Mutations in a nanobody designed against an isoprenyl transferase

The target was an isoprenyl transferase from a candidate-phylum bacterium. The site lay on its helices, where exposed hydrophobic side chains were bordered by charged, mostly basic, residues. All structures and binding effects described here were computed, and experiments would be needed to confirm them.

Target sequence: MNIEKEKIPGHVAIIMDGNRRWARQHKLPRVEGHRRGASALEGILERAGDLGVKTLTVYAFSSENRFNRTKKEVNDLMRLIKYFIIKKRKDLFDRGAKLGVIGNVKVFPEDLQLAISKTKNLLKKNERIKLNIALNYGGRPEIVEAFKRIMTQKKDVAEINEELVSKNLDTNGDTDPDLIIRTGGEYRLSNFLVWQACYSELYFSDVLWPDFRPNDFDRAICEFQRRKRRFGK

Starting nanobody (VHH, 118 residues): QVQLVESGGGLVQPGGSLRLSCAASGFELDLYDVNWYRQVPGQGLEWVTSINIFDDTNYADSVKGRFTVSRDNPKSTVSLQMNSLKPEDTGVYYCMAREFFTPEKKHWGQGTQVTVSS

The two are predicted to dock like this:
Amino acid sequence: MNIEKEKIPGHVAIIMDGNRRWARQHKLPRVEGHRRGASALEGILERAGDLGVKTLTVYAFSSENRFNRTKKEVNDLMRLIKYFIIKKRKDLFDRGAKLGVIGNVKVFPEDLQLAISKTKNLLKKNERIKLNIALNYGGRPEIVEAFKRIMTQKKDVAEINEELVSKNLDTNGDTDPDLIIRTGGEYRLSNFLVWQACYSELYFSDVLWPDFRPNDFDRAICEFQRRKRRFGK
Amino acid sequence: QVQLVESGGGLVQPGGSLRLSCAASGFELDLYDVNWYRQVPGQGLEWVTSINIFDDTNYADSVKGRFTVSRDNPKSTVSLQMNSLKPEDTGVYYCMAREFFTPEKKHWGQGTQVTVSS
Repeated sequence: MNIEKEKIPGHVAIIMDGNRRWARQHKLPRVEGHRRGASALEGILERAGDLGVKTLTVYAFSSENRFNRTKKEVNDLMRLIKYFIIKKRKDLFDRGAKLGVIGNVKVFPEDLQLAISKTKNLLKKNERIKLNIALNYGGRPEIVEAFKRIMTQKKDVAEINEELVSKNLDTNGDTDPDLIIRTGGEYRLSNFLVWQACYSELYFSDVLWPDFRPNDFDRAICEFQRRKRRFGK
Repeated sequence: QVQLVESGGGLVQPGGSLRLSCAASGFELDLYDVNWYRQVPGQGLEWVTSINIFDDTNYADSVKGRFTVSRDNPKSTVSLQMNSLKPEDTGVYYCMAREFFTPEKKHWGQGTQVTVSS
């Protein structure tokens, strides 16, 4: 596959779907699907960094998942995220990765919040690539919270515009995604980056997230570049 | 330094009980899946039971209902309660800790002898 290094999308976002199905298809415990999914994320983060992607945003845990899954499963996912952040902290540092988190993390146990805060601080000077992890995130709730923040600022009606809304989202400081990838065979956004996705290229893969390899990522990048050539006028 | 140390083995009569312990030092056990294996005389290494980082347990058919594995992360230990012991449970019991995110990274204990005989 030919990837044009000058036309790499600056911000790629991924809906990492398929961990539970992967485990079920392999007759393995659900946690093994999440383990393999974490390994896939590491491979994709490395490949994205090598290609020159500046921001990689991943949908790790939706606000809908928080309410639609058992308390045990939610707790297990939170512990998995904590262990990933702590265990991979040095690897992220060595790879030049910065950590960002979007979504409502205040509902999580304090030890997860501290792990996130400590890791963000340790990685804050890295500039090669930013990994944004969406935790307890939903696009519609994010917009509602942005409205609440704006109302506390007591802006006049004439001051309310798209730029002000964007500045009050969790993604303030990041450009909007150029490309959104969803794995696992579903063709929808599922409340991911609803405001920010307005001009994103959407790429849907049937590959389950634990099986999503750097070659699959490269295919999505090649398709993005192909679409940009078609619409470059 | 990383260590796993098993203890609690011994000689017991058929139908008796033993409680094995696996103590970890030099690493955080809560990031590890822990497995128990046994070396039965005249046979290879046999998987007995596992407990993952979320306390989900699995057991070999030969020990289901008789053995119970548990984890105490504050004490950095995993315990194996063995009830209704049979002569065929005789062997050297090993714990193995496998790092959850790097499953190639394994730590083995040195083993503890369990002997079930009259």

Residues were numbered sequentially along each chain, not by an antibody scheme. At the start, binder Phe54 in CDR2 and Phe100 and Phe101 in CDR3 covered a patch around target Val31, Leu80, Tyr83 and Phe84, with salt bridges at its edges. Each step was made on the best design so far and compared with it.

In step 1, the model suggested that P103L lowered affinity for the target. Binder Pro103, in CDR3, had rested against target Arg35, whereas the leucine variant could not be placed reliably. Proline restricts the backbone, so its removal may have loosened the loop.

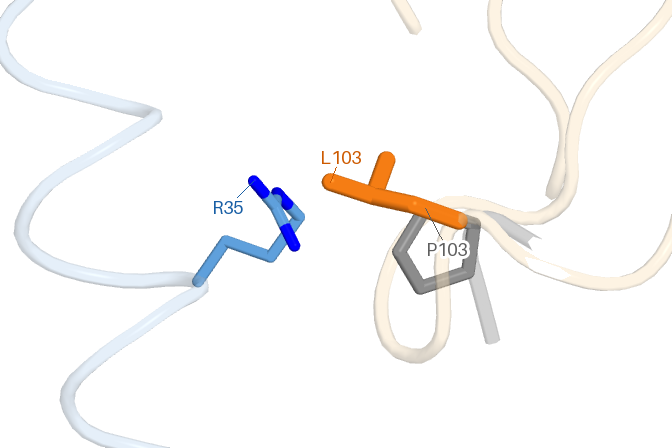
P103L overlaid on the earlier pose near target Arg35, with the old side chain gray, the new one orange and target residues blue. In every panel, a dashed line is a polar contact in that particular model; the text follows the consensus of the predictions, so the two can differ.

For R98K in step 2, the predicted result was essentially unchanged binding. Arg98 in the binder's CDR3 had formed a salt bridge with target Glu32 while lying near the like-charged target Arg35. The shorter lysine kept no consistent contact, so an attraction and a repulsion may have been lost together. Arg98 was retained.

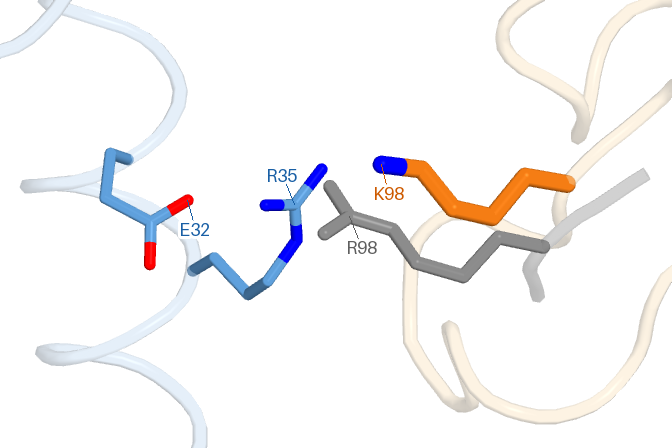
R98K with target Glu32 and Arg35.

According to the model, binding moved downward with D56N in step 3. Binder Asp56, in CDR2, had paired with target Lys72, although it also sat near target Asp76. Asparagine has a similar shape but no charge, and it gave no dependable pose. The attraction to the lysine probably outweighed the repulsion from the aspartate.

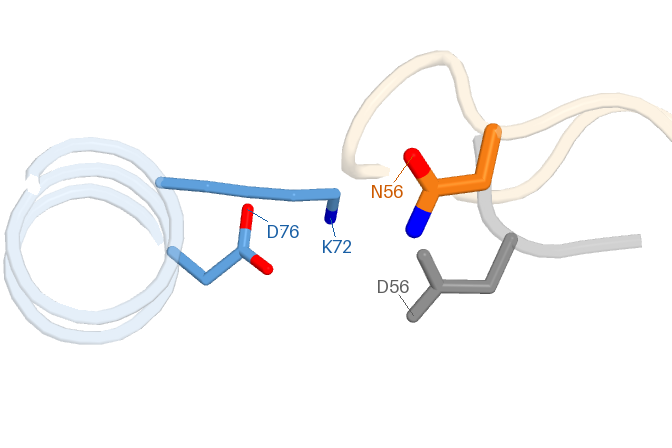
D56N with target Lys72 and Asp76.

When introduced together in step 4, F100L and F101L had no appreciable effect on predicted binding. In CDR3, Phe100 had contacted target Val31, Arg35 and Leu80, and Phe101 had reached target Ala38, Leu80, Tyr83, Phe84 and Lys87. With the smaller side chains the nanobody shifted: Leu100 lay against target Arg35 and Tyr83, while Leu101 packed on that tyrosine and made a backbone hydrogen bond to it. Binder Asp30 and Leu31 picked up contacts with target Lys82, which may have offset the lost packing. Both phenylalanines were kept.

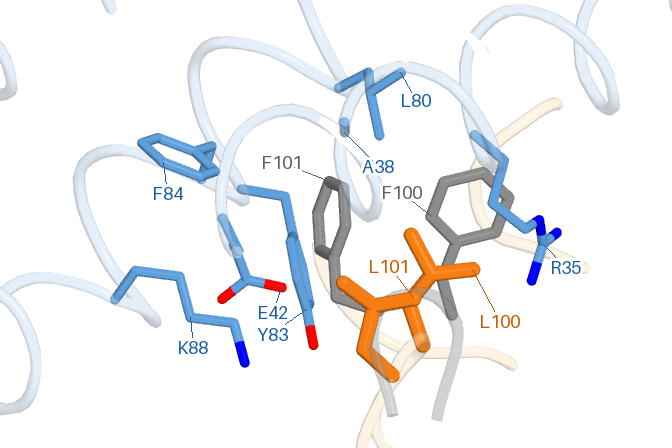
F100L and F101L with target Arg35, Ala38, Leu80, Tyr83 and Phe84.

Introduced into the best design so far in step 5, P103Y produced a loss in computed binding. No well-defined complex emerged when tyrosine replaced the proline beside target Arg35. Aliphatic and aromatic replacements had now fared alike, suggesting that the position needed proline's rigidity or compactness.

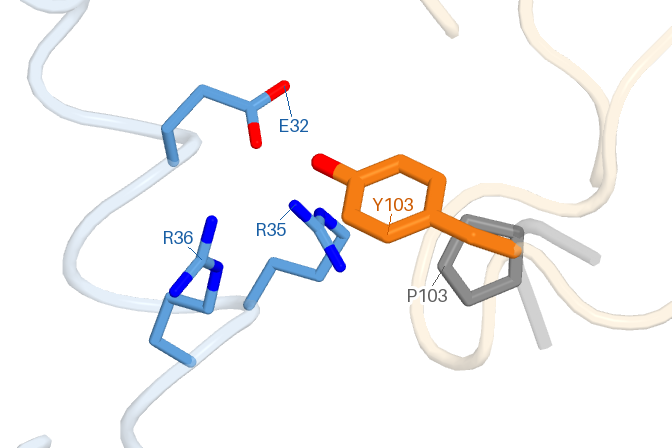
P103Y overlaid on the earlier pose near target Glu32, Arg35 and Arg36.

In step 6, F54Y with F101L made predicted binding weaker. Binder Phe54 had been nestled among target Val31, Asp76, Arg79 and Leu80, and the variant's position was uncertain. A hydroxyl might have been hard to accommodate there, while leucine offered less surface than binder Phe101 to the patch around target Phe84. The two effects could not be separated.

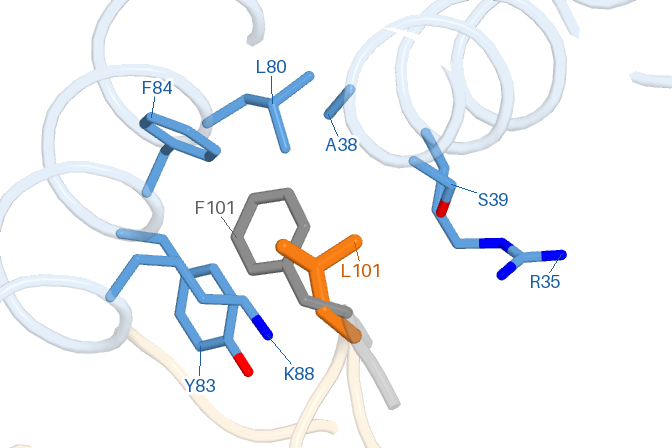
F101L with target Ala38, Leu80, Tyr83 and Phe84.

For step 7, the model suggested that F54R with R98Q left affinity lower than before. The variant did not settle into a reliable pose. Arginine at binder position 54 would have brought a charge against hydrophobic residues and near target Arg79, and glutamine at position 98 could not form the salt bridge to target Glu32. Either change could have contributed.

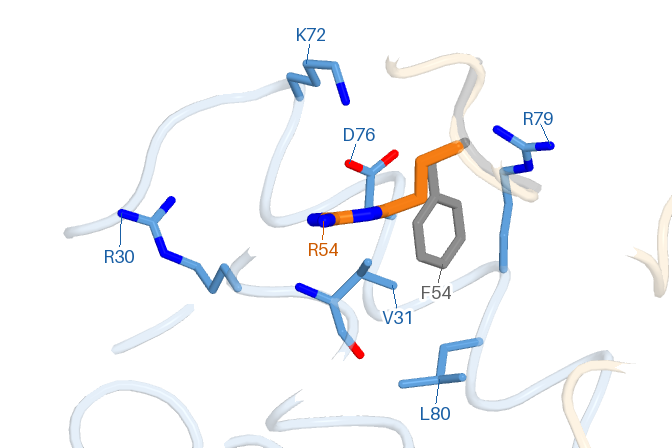
F54R overlaid on the earlier pose near target Val31, Asp76, Arg79 and Leu80.

The computed outcome of E99Q in step 8 was poorer binding. Glu99 in the binder's CDR3 had formed a salt bridge with target Lys87, and its neutral counterpart left the complex ill-defined. As at binder position 56, an amide appeared to be a poor substitute for a carboxylate facing a lysine.

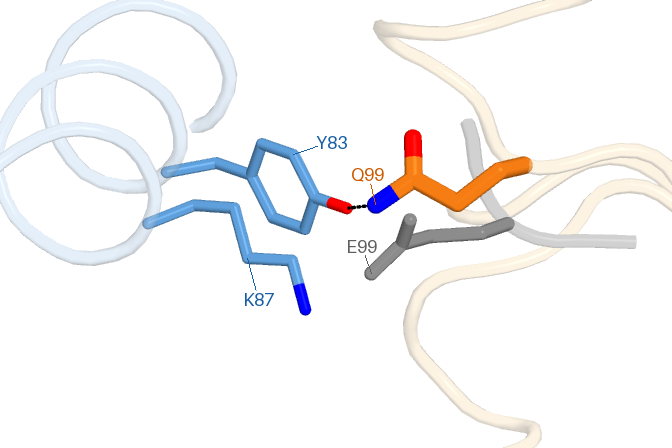
E99Q with target Tyr83 and Lys87.

In step 9, L31Y with E99D moved modelled binding upward, and both were carried forward. Leu31 in the binder's CDR1 had touched only target Tyr83, whereas the larger tyrosine also reached target Ile86 and Lys87. Binder Asp99, though shorter than glutamate, preserved the salt bridge to that lysine. Elsewhere, binder Asp55 paired with target Arg79, while target Glu32 lost both its bridge to binder Arg98 and its unfavorable proximity to binder Asp33. Broader packing with the charge conserved was a plausible explanation, but this step could not apportion the gain.

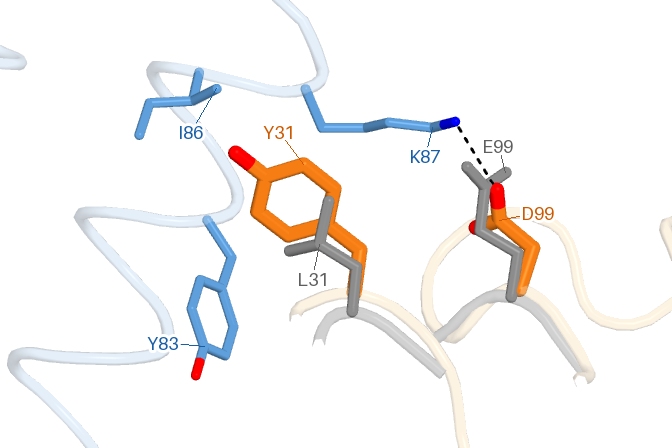
L31Y and E99D with target Tyr83, Ile86 and Lys87.

When introduced in step 10, Y32F had little effect on predicted binding. Binder Tyr32, in CDR1, had only grazed target Lys87, and phenylalanine made no lasting contact. The hydroxyl seemed to contribute little at this peripheral position, and the tyrosine stayed.

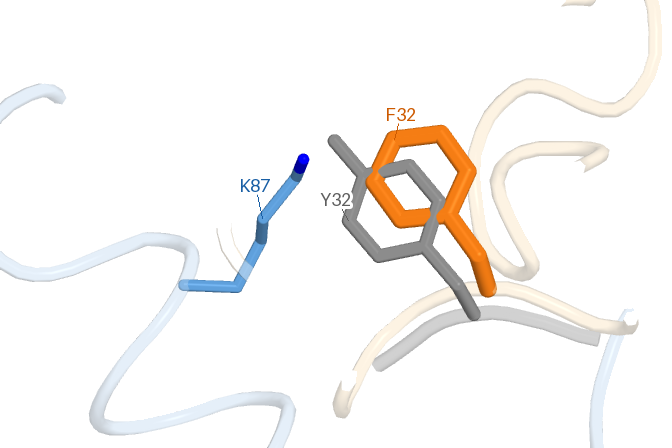
Y32F with target Lys87.

Introduced together in step 11, Y31N and F54R produced a large loss in computed binding. Binder Tyr31 had spanned target Tyr83, Ile86 and Lys87, and binder Phe54 had covered target Val31 and Leu80. With a small polar residue replacing one ring and a charged residue the other, no credible pose remained. Removing two packing contacts at once probably accounted for the size of the loss.

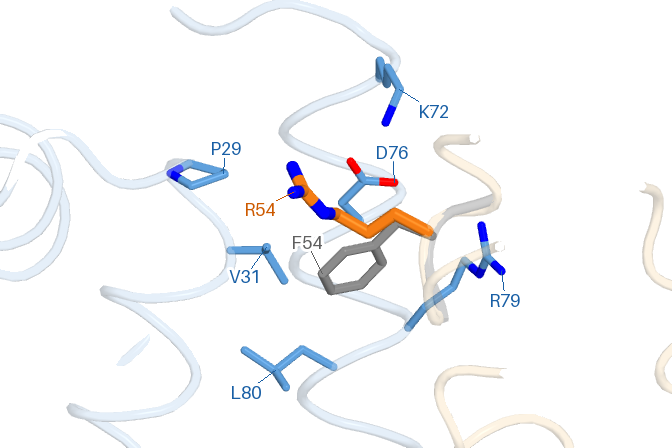
F54R overlaid on the earlier pose near target Val31, Asp76, Arg79 and Leu80.

In step 12, D30K made predicted binding stronger and was adopted. Asp30 in the binder's CDR1 had lain against target Tyr83, which the lysine merely brushed. Binder Arg98 regained its bridge to target Glu32, and binder Asp33 again approached that glutamate. Meanwhile, binder Tyr31 lost contact with target Ile86, and binder Asp55 with target Arg79. These exchanges did not clearly explain the improvement.

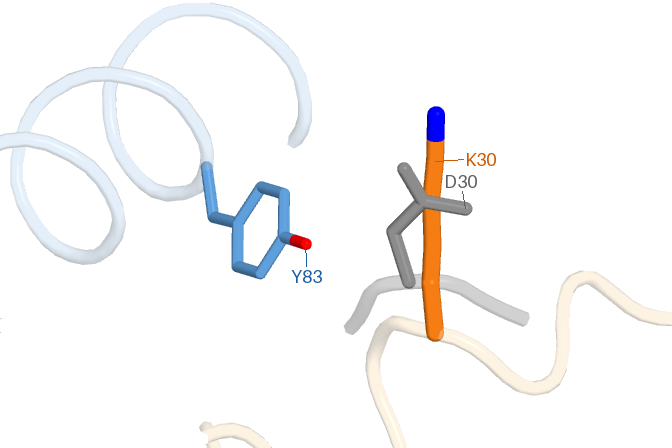
D30K with target Tyr83.

In step 13, the model suggested that Y31L reduced affinity, so the tyrosine was kept. Binder Tyr31 had packed on target Tyr83 and Lys87, but the restored leucine reached only Tyr83. This reversion isolated one mutation from step 9 and showed that tyrosine was preferred in this background, probably because its ring could also lie along the lysine's aliphatic chain.

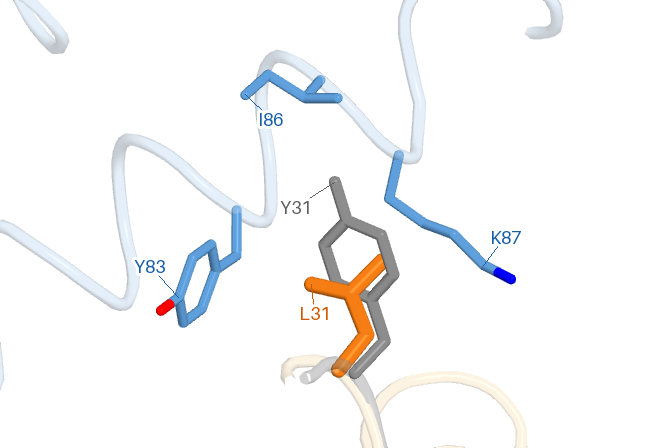
Y31L with target Tyr83, Ile86 and Lys87.

For F54L in step 14, the prediction was improved binding, and the mutation was retained. Binder Leu54 kept the phenylalanine's contacts with target Val31, Asp76, Arg79 and Leu80, and took over from binder Ile53 a backbone hydrogen bond to target Arg79. Binder Ile53 replaced Phe101 against target Leu80, and binder Asp55 recovered its salt bridge to target Arg79. A smaller side chain that was still hydrophobic may have let CDR2 seat more snugly.

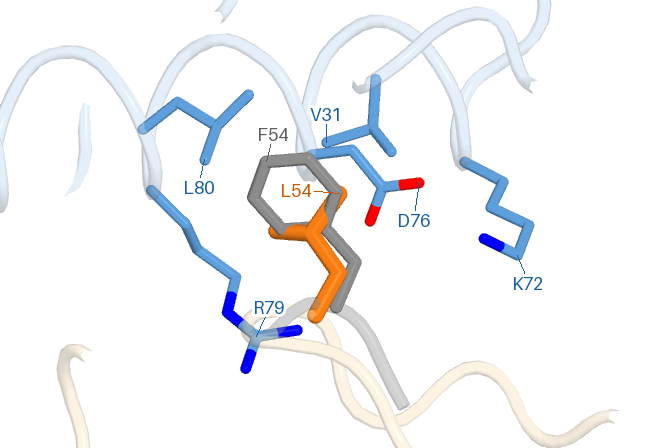
F54L with target Val31, Asp76, Arg79 and Leu80.

The best design overall carried D30K, L31Y, F54L and E99D. It was predicted to bind far better than the starting nanobody, with a confidently modelled interface.

Final nanobody: QVQLVESGGGLVQPGGSLRLSCAASGFELKYYDVNWYRQVPGQGLEWVTSINILDDTNYADSVKGRFTVSRDNPKSTVSLQMNSLKPEDTGVYYCMARDFFTPEKKHWGQGTQVTVSS

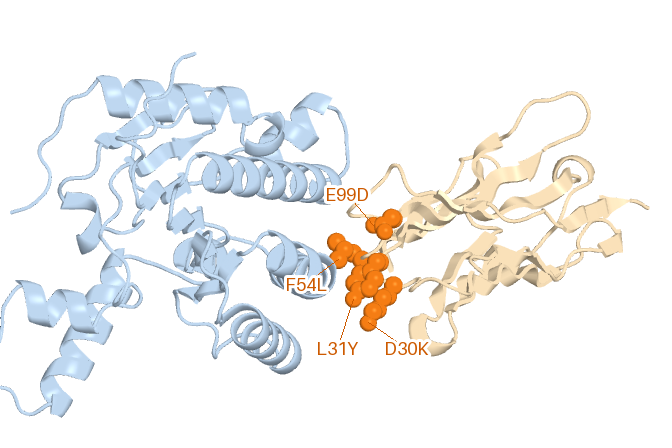
The final complex, with the target pale blue, the binder pale orange and side chains differing from the start shown as orange spheres.

Taken together, the predictions favored hydrophobic coverage of target Val31, Leu80, Tyr83 and Phe84, flanked by acidic residues facing the target's basic rim. The packing came from binder Tyr31, Ile53, Leu54, Phe100 and Phe101, with tyrosine preferred to leucine at 31 and leucine to phenylalanine at 54. Paired leucines at 100 and 101 were tolerated in a shifted pose but offered no advantage. Binder Asp56 and Asp99 met target Lys72 and Lys87, and binder Asp55 met target Arg79. Proline was favored at binder position 103 and, for unclear reasons, lysine over aspartate at 30, while positions 32 and 98 accepted conservative changes. The predictions argued against neutralizing the acids at 56 or 99 and against replacing Pro103 with a larger residue. They also counselled caution with polar or charged side chains at 31 and 54, although asparagine at 31 and tyrosine or arginine at 54 were examined only alongside other mutations.